User: What surface does this minibinder cover on its target, the transcriptional regulator MntR from Alphaproteobacteria?

Target: MTEHDTPPTEISPTEQAGRFARAREKQSMAILEDYVEMIGDLIAMHGEARVADIAERMGVAHPTATKAVARLKREGLATSRPYRGVFLTDKGEALANWVRVRHRTVVDLLIAVGVPQETAEADAEGIEHHVSRRTLKAFEAYLTDK

Starting binder: MSSRAELFRLLYLLFSARPEEMPDRIRDLAAFSERQGFDEEEAERAFRRLVERAGGPYGFRRFVAEAYEIYASNGESPEEFLRRILEAARR

Backbone model:
């Protein structure tokens, strides 16, 4: 094979399937984070988070929001009480705070590389859920050195 | 509003803040610290020192969010949370 290009290494079907399964799990986590962030927003802005308001702001049907809240409760991120709405647990609050820190850093990185403010906010919503804590620290270091 | 709920709201706003808004968020946090028994001016200076040592607003927010995870895990009071952060300002 001295004069010919080596063909690209082919990943196995099992390895490729594993990559897609990981991607699907990240999407499931991103949805969970969106609900935690929405609940945190409602509590911070309005003092309460009702399932109907969560559904409206998420753009989903009420049963969909109800199922999402049930998932948050199983994960220990939220609680609810009849007639009082949805509350974050201490773990849920920590996650909500972390999601907000990540959002601001991602937006500011996009701005630093020349993306206009409004576009950076919109693009961050699509990107931020896939930014690892290690990557985020690198973004922070870059922003600090500028 | 309870002190725990007030702390969450203040920090949630701090984490959402643009860099130019950070001084106001720090003043709000210093005012909260005063209500928890700390000297307001000393607390404000300590938070500003932490911003500088963390490399600016980005590192400061991450530090505070990580400190909140500990607060949440250990069931700390807002006073205990603030004491831990303010002690970190003293190097």
């Amino acid at each position: 094979m001295t004069e010919h290009d080596t063909p690209p290494t082919e990943i196995s079907p099992t390895e490729q399937a594993g990559r897609f399964a990981r991607a699907r799990e990240k999407q499931s986590m991103a949805i969970l984070e969106d609900y935690v962030e929405m609940i945190g927003d409602l509590i911070a802005m309005h003092g309460e988070a009702r399932v109907a308001d969560i559904a409206e702001r998420m753009g989903v049907a009420h049963p969909t929001a109800t199922k999402a809240v049930a998932r948050l409760k199983r994960e220990g991120l939220a609680t609810s009480r009849p007639y009082r709405g949805v509350f974050l647990t201490d773990k849920g609050e920590a996650l909500a705070n972390w999601v907000r820190v990540r959002h601001r850093t991602v937006v500011d990185l996009l701005i630093a590389v020349g993306v206009p403010q409004e576009t950076a906010e919109a693009d961050a919503e699509g990107i931020e859920h896939h930014v690892s804590r290690r990557t985020l620290k690198a973004f922070e270091a870059y922003l600090t050195d500028k | 509003m309870s002190s725990r709920a007030e702390l969450f709201r203040l920090l949630y706003l701090l984490f959402s803040a643009r860099p130019e808004e950070m001084p106001d968020r720090i003043r709000d946090l210093a005012a909260f610290s005063e209500r928890q028994g700390f000297d307001e001016e000393e607390a404000e200076r300590a938070f500003r020192r932490l911003v500088e040592r963390a490399g600016g607003p980005y590192g400061f927010r991450r530090f505070v969010a990580e400190a909140y995870e500990i607060y949440a895990s250990n069931g700390e009071s807002p006073e205990e949370f603030l004491r831990r952060i303010l002690e970190a300002a003293r190097r």

Advisor: It covers a helical face where the target's Trp98, Val101 and Leu143 lie among charged residues such as Asp41, Asp90, Arg104, Asp108 and Glu140. The binder meets it mainly with helices 1 and 4. All structures and binding changes here are computed, not measured, and each outcome reflects how a prediction model rates the interface.

User: Each candidate is built on the working design, the best so far, and compared with it. What does R61W do?

Advisor: The binder's Arg61, in helix 4, rests against the target's Val101 and Arg104. With tryptophan, computed binding goes up, and this becomes the working design. Trp61 keeps both contacts, and the binder's Tyr58 gains the target's Thr105. Removing a positive charge beside Arg104 probably helps.

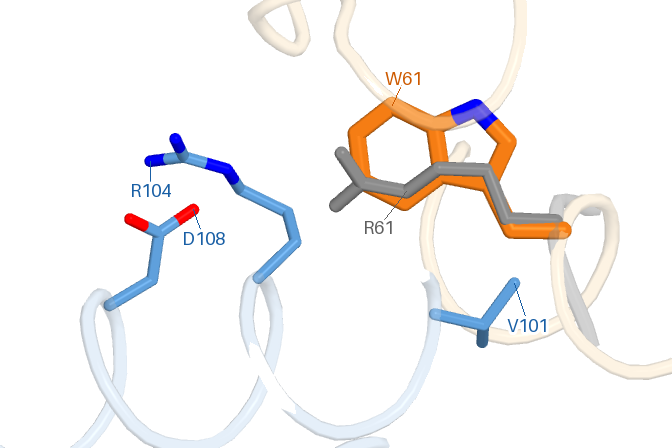
R61W beside the target's Val101, Arg104 and Asp108, with the old side chain gray, the new one orange and target residues blue. Here and below, any dashes link polar atoms that lie close in one sampled model; the text follows the consensus of the predictions, so the two can differ.

User: And F8A, in helix 1?

Advisor: The binder's Phe8 touches the target's Gly40 and Glu93. Alanine scores above it and is kept. Ala8 meets only Glu93, and the binder's Tyr68 loses its hydrogen bond to that residue. These losses don't explain the gain, though a large ring may fit this polar spot awkwardly.

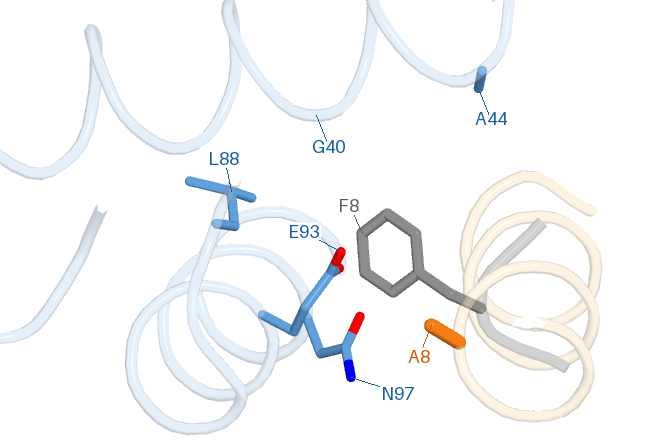
F8A with the target's Gly40, Ala44, Glu93 and Asn97.

User: What about A72G?

Advisor: The binder's Ala72, in helix 4, lies against the target's Asp90. Glycine ranks worse and is dropped. It only grazes Asp90 and Lys91, so losing the methyl group likely costs both contact and helix stability.

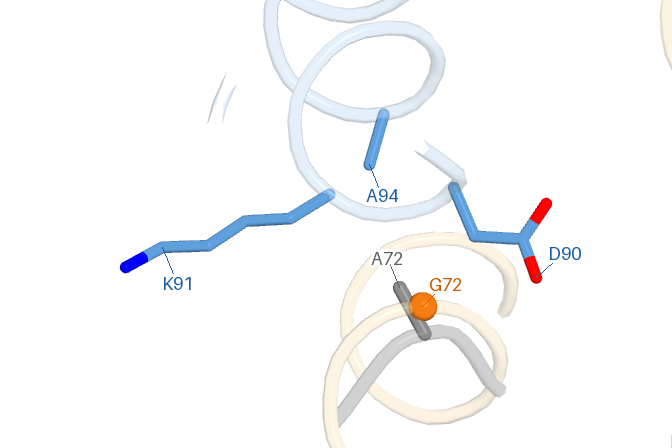
A72G near the target's Asp90, Lys91 and Ala94.

User: How does Y58F/R62Q fare?

Advisor: Both sit in helix 4. Tyr58 hydrogen-bonds to the target's Asp108 and contacts Arg104, Thr105, Glu140 and Leu143, while Arg62 lies along the target's Trp98 and Lys137 and forms a salt bridge with Glu140. The pair is strongly disfavored by the calculation.

Phe58 loses the hydrogen bond and the contacts with Glu140 and Leu143, and Gln62 merely touches Glu140. The binder's Glu66 gains a salt bridge to the target's Lys137, but its Gly55 loses a backbone hydrogen bond to Thr144. The missing hydroxyl, the missing charge or both could be responsible.

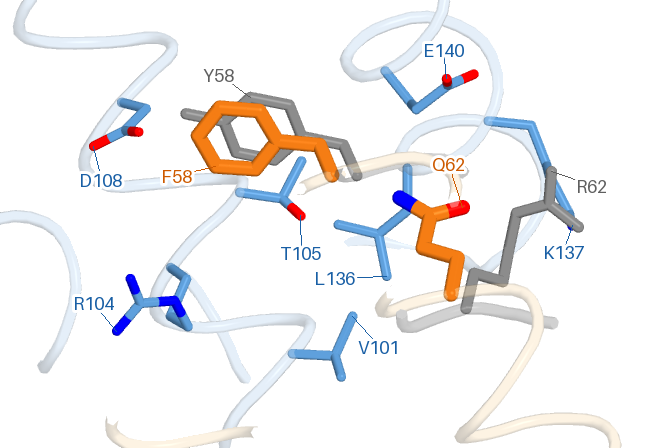
Y58F/R62Q with the target's Arg104, Thr105, Asp108, Lys137 and Glu140.

User: What happens with E66R/A72E?

Advisor: In helix 4, Glu66 brushes the target's Trp98 and Arg133, and Ala72 meets Asp90. This candidate ranks far worse. The model cannot place it reliably, so its contacts are unknown. Repulsion is plausible at either position, from the target's Arg133 or Asp90.

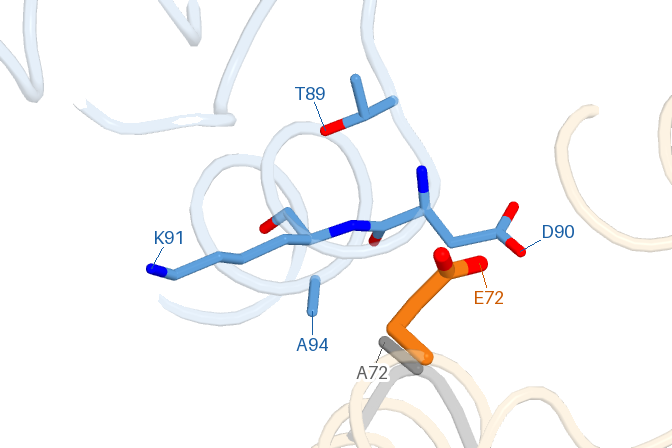
A72E laid onto the earlier design's pose, near the target's Asp90, Lys91 and Ala94.

User: And A72L?

Advisor: This again replaces the methyl group facing the target's Asp90. Computed binding goes down sharply. Leu72 touches Asp90 and Ala94, but the binder's Arg4 loses its salt bridge to Asp90. Since glycine also falls short, the space seems sized for alanine.

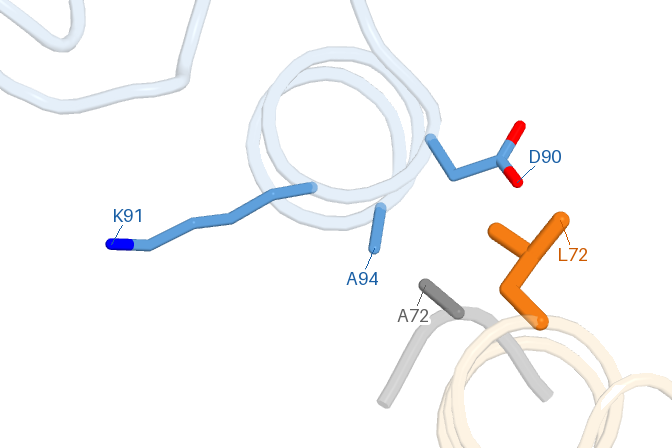
A72L beside the target's Asp90, Lys91 and Ala94.

User: What does R62K/E69G do?

Advisor: Arg62 spans the target's Trp98, Lys137 and Glu140, and Glu69, further along helix 4, forms a salt bridge with the target's Arg133. The result is far inferior by the score. Lys62 keeps the bridge to Glu140 but loses the other contacts, Gly69 just skims the target's Ala94, and Tyr58 loses Thr105. Lysine may lack arginine's broad contact surface, and glycine may loosen the helix; the effects can't be separated.

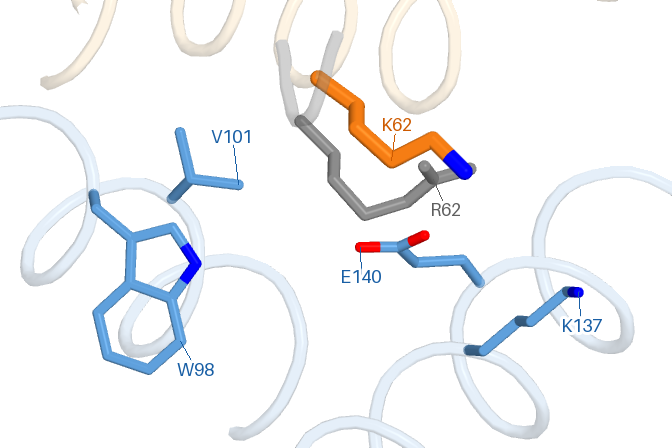
R62K with the target's Trp98, Val101, Lys137 and Glu140.

User: How about Y12E?

Advisor: Tyr12, in helix 1, hydrogen-bonds to the target's Asp41 and leans on Ala44 and Arg100. Glutamate scores below it. Glu12 forms a salt bridge with Arg100, but gives up the hydrogen bond and Ala44 and brings negative charge close to Asp41. A neutral ring probably suits these mixed charges better.

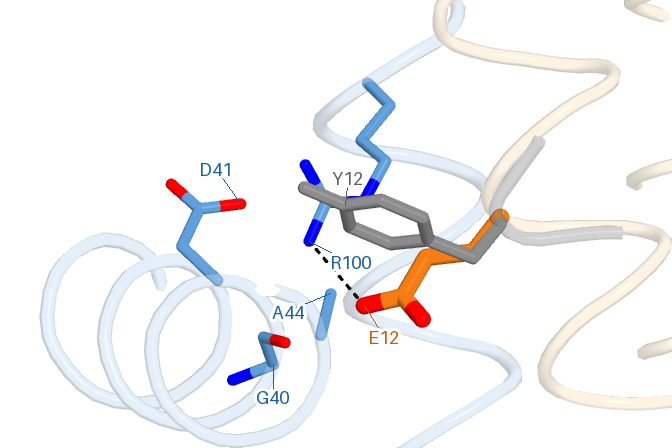
Y12E among the target's Gly40, Asp41, Ala44 and Arg100.

User: What comes of F15A/W61A?

Advisor: Phe15, in helix 1, covers the target's Asn97, Arg100 and Val101, and Trp61 touches Val101 and Arg104. The double mutation is favored by the calculation and joins F8A in the working design.

Ala15 keeps Asn97 and Arg100, and Ala61 keeps Val101. The binder's Leu11 gains a backbone hydrogen bond to the target's Asn97, its Tyr68 reaches Asn97 too, and its Ala72 reaches Lys91. Smaller side chains may let the helices settle closer, though neither mutation can be credited alone.

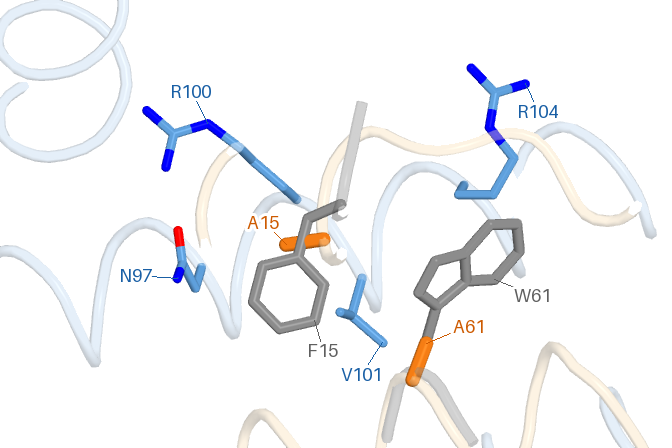
F15A/W61A facing the target's Asn97, Arg100, Val101 and Arg104.

User: And A17V/A61H?

Advisor: Ala17, in the loop after helix 1, grazes the target's Arg104, and Ala61 touches Val101. This pair scores far below the working design. Val17 has no lasting contact, while His61 stays on Val101. Tyr68 regains its hydrogen bond to the target's Glu93, but the Leu11–Asn97, Tyr58–Thr105 and Arg62–Trp98 contacts disappear. Histidine may disturb the fit, or valine the loop. Bulk alone is a doubtful explanation, since tryptophan served at position 61 earlier.

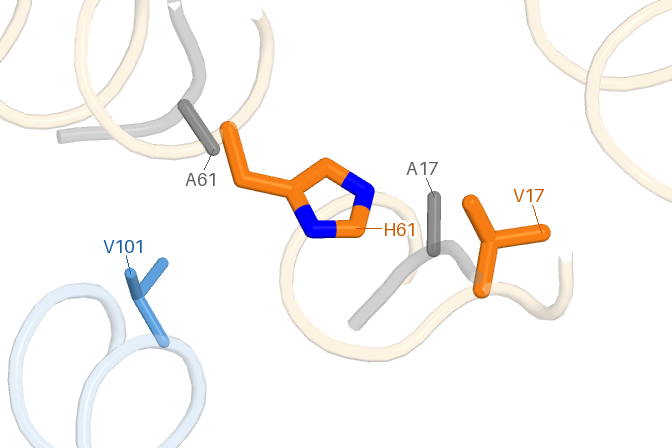
A17V/A61H, with the target's Val101.

User: What about Y58A?

Advisor: Tyr58 now touches the target's Thr105, Glu140 and Leu143 and hydrogen-bonds to Asp108. With alanine, computed binding goes down steeply. Ala58 scarcely reaches Glu140. Helix 1 gains contacts with the target's Glu93 and Asp41, but Ala15 loses Asn97, and Glu66 loses a salt bridge to Arg133. The tyrosine appears to anchor this end of the interface.

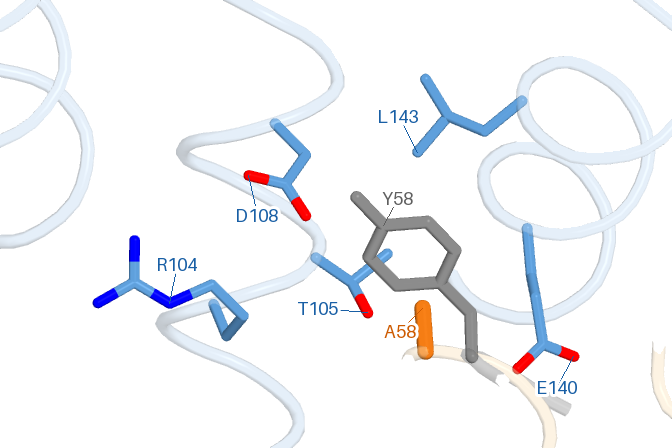
Y58A with the target's Thr105, Asp108, Glu140 and Leu143.

User: How does F63L/R90E compare?

Advisor: Neither the binder's Phe63, in helix 4, nor its Arg90, in helix 5, makes lasting contact with the target. The candidate ranks about level, so the working design stays. The new residues are also out of contact, which likely explains the tie, although Ala15 loses the target's Asn97.

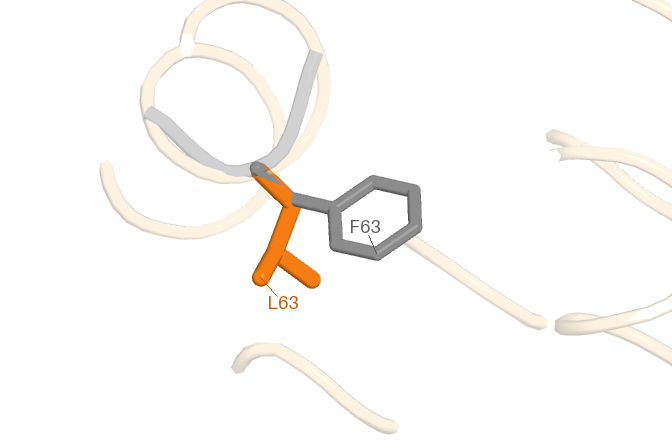
F63L, with no target residue near enough to draw.

User: And Y68R?

Advisor: Tyr68, in helix 4, lies across the target's Glu93, Ala94 and Asn97. Arginine is far inferior by the score. It keeps Ala94 and forms salt bridges with Asp90 and Glu93, while the binder's Arg18 gains one with the target's Asp108 and Tyr12 gains contact with Asp41. However, Leu11 loses its bond to Asn97, Tyr71 loses Asp90, and Ala72 loses Lys91. Exposed salt bridges apparently cannot replace the fit around the ring.

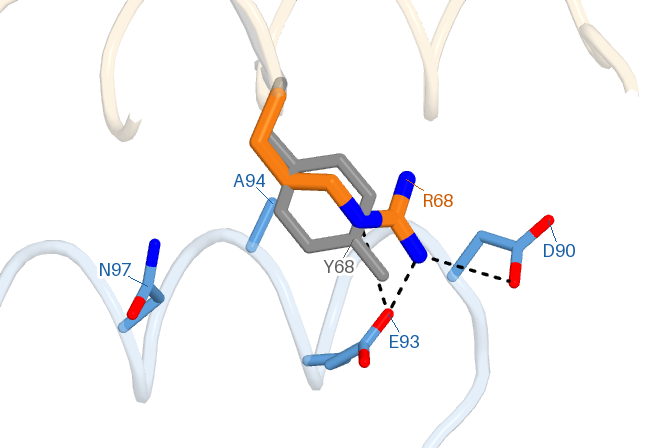
Y68R beside the target's Asp90, Glu93, Ala94 and Asn97.

User: What does Y58T do?

Advisor: It replaces the tyrosine that bonds to the target's Asp108 and touches Thr105, Glu140 and Leu143. The calculation disfavors it heavily, and no dependable binding arrangement emerges. Threonine has a hydroxyl, but is presumably too short to do the same job.

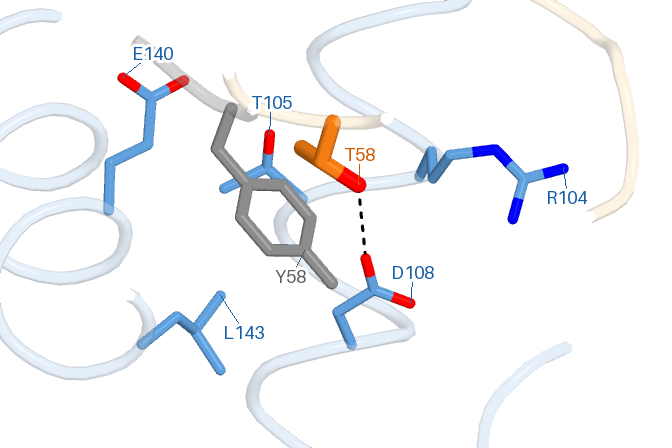
Y58T near the target's Thr105, Asp108, Glu140 and Leu143.

User: How about L11Y/A15S?

Advisor: In helix 1, Leu11 has its backbone hydrogen bond to the target's Asn97, and Ala15 touches Asn97 and Arg100. The candidate ranks worse. Tyr11 contacts Asn97 without that bond, and Ser15 hydrogen-bonds to Asn97 but loses Arg100. Tyr68 also loses Asn97, and Tyr71 loses Asp90. Together the mutations may crowd this region.

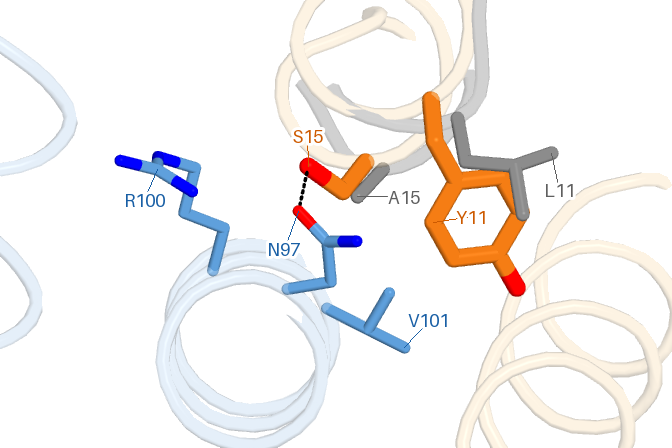
L11Y/A15S with the target's Asn97, Arg100 and Val101.

User: And E69W?

Advisor: Glu69 holds a salt bridge to the target's Arg133. With tryptophan, computed binding is essentially unchanged, and the mutation isn't kept. Trp69 rests on the target's Lys91 and Ala94, Tyr71 loses Asp90, and the binder's Arg62 comes near the like charge of Arg133. The new contacts may offset these costs, or the bridge may matter little.

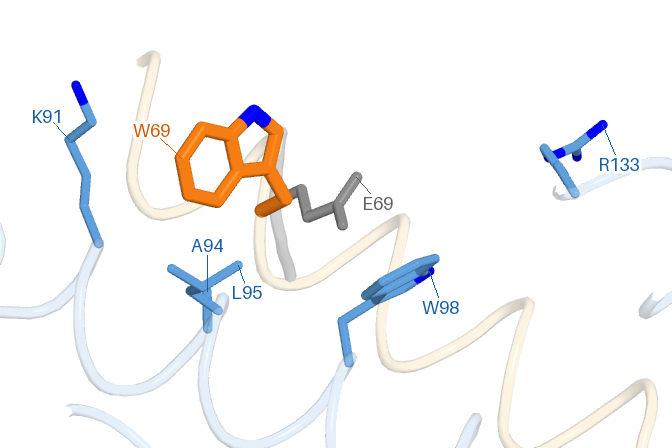
E69W among the target's Lys91, Ala94, Trp98 and Arg133.

User: What happens with R18D?

Advisor: The binder's Arg18, in the loop after helix 1, sits near the target's Arg104, a like charge. Aspartate scores far below it. The binder shifts position, Asp18 finds no lasting partner, Ala15 loses Asn97, and Glu66 loses its bridge to Arg133. The contacts don't reveal why the shift occurs, but reversing an apparently repulsive charge evidently need not help.

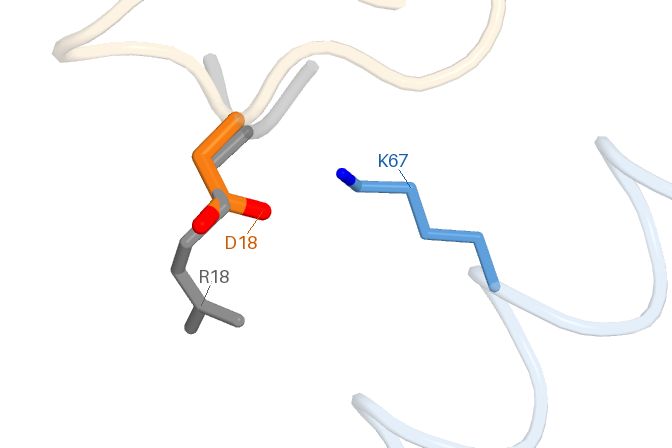
R18D, with the old binder laid onto the new pose and the target's Lys67 drawn.

User: Which design comes out best overall?

Advisor: The one carrying F8A/F15A/R61A, which is far superior to the start by the score and has a confidently predicted interface.

Final binder: MSSRAELARLLYLLASARPEEMPDRIRDLAAFSERQGFDEEEAERAFRRLVERAGGPYGFARFVAEAYEIYASNGESPEEFLRRILEAARR

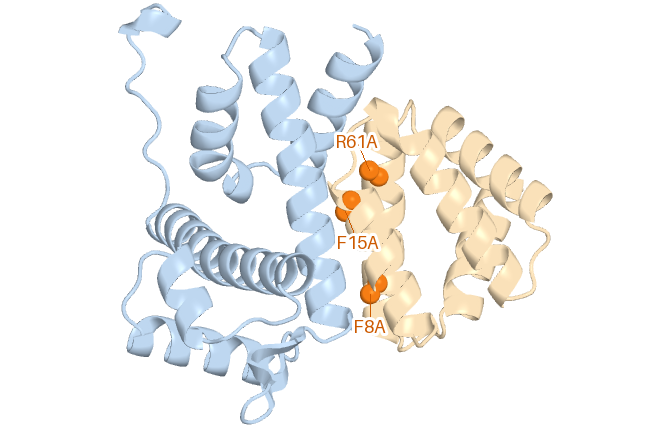
The final complex, with the target pale blue, the binder pale orange and side chains that differ from the start as orange spheres.

User: So what does this target want from a binder?

Advisor: The predictions favor tyrosines at binder position 58, reaching the target's Asp108 and Leu143; at 68, across Glu93, Ala94 and Asn97; and at 12, between Asp41 and Arg100. Arg62, lying on the target's Trp98 and pairing with Glu140, also looks worth keeping, though it is only changed alongside other mutations.

Around these anchors they favor alanine: at binder position 8, at 15 and 61 together, facing the target's Asn97 and Val101, and at 72, against Asp90. That arrangement lets Leu11 make its backbone hydrogen bond to Asn97. Binder position 69 accepts glutamate or tryptophan, and 63 and 90 tolerate the pair of changes tried.

They disfavor shortening Tyr58, trading Tyr12 or Tyr68 for a charged residue, shrinking or enlarging Ala72, and making Arg18 acidic. On this highly charged surface, predicted binding seems to depend more on close fit than on added salt bridges.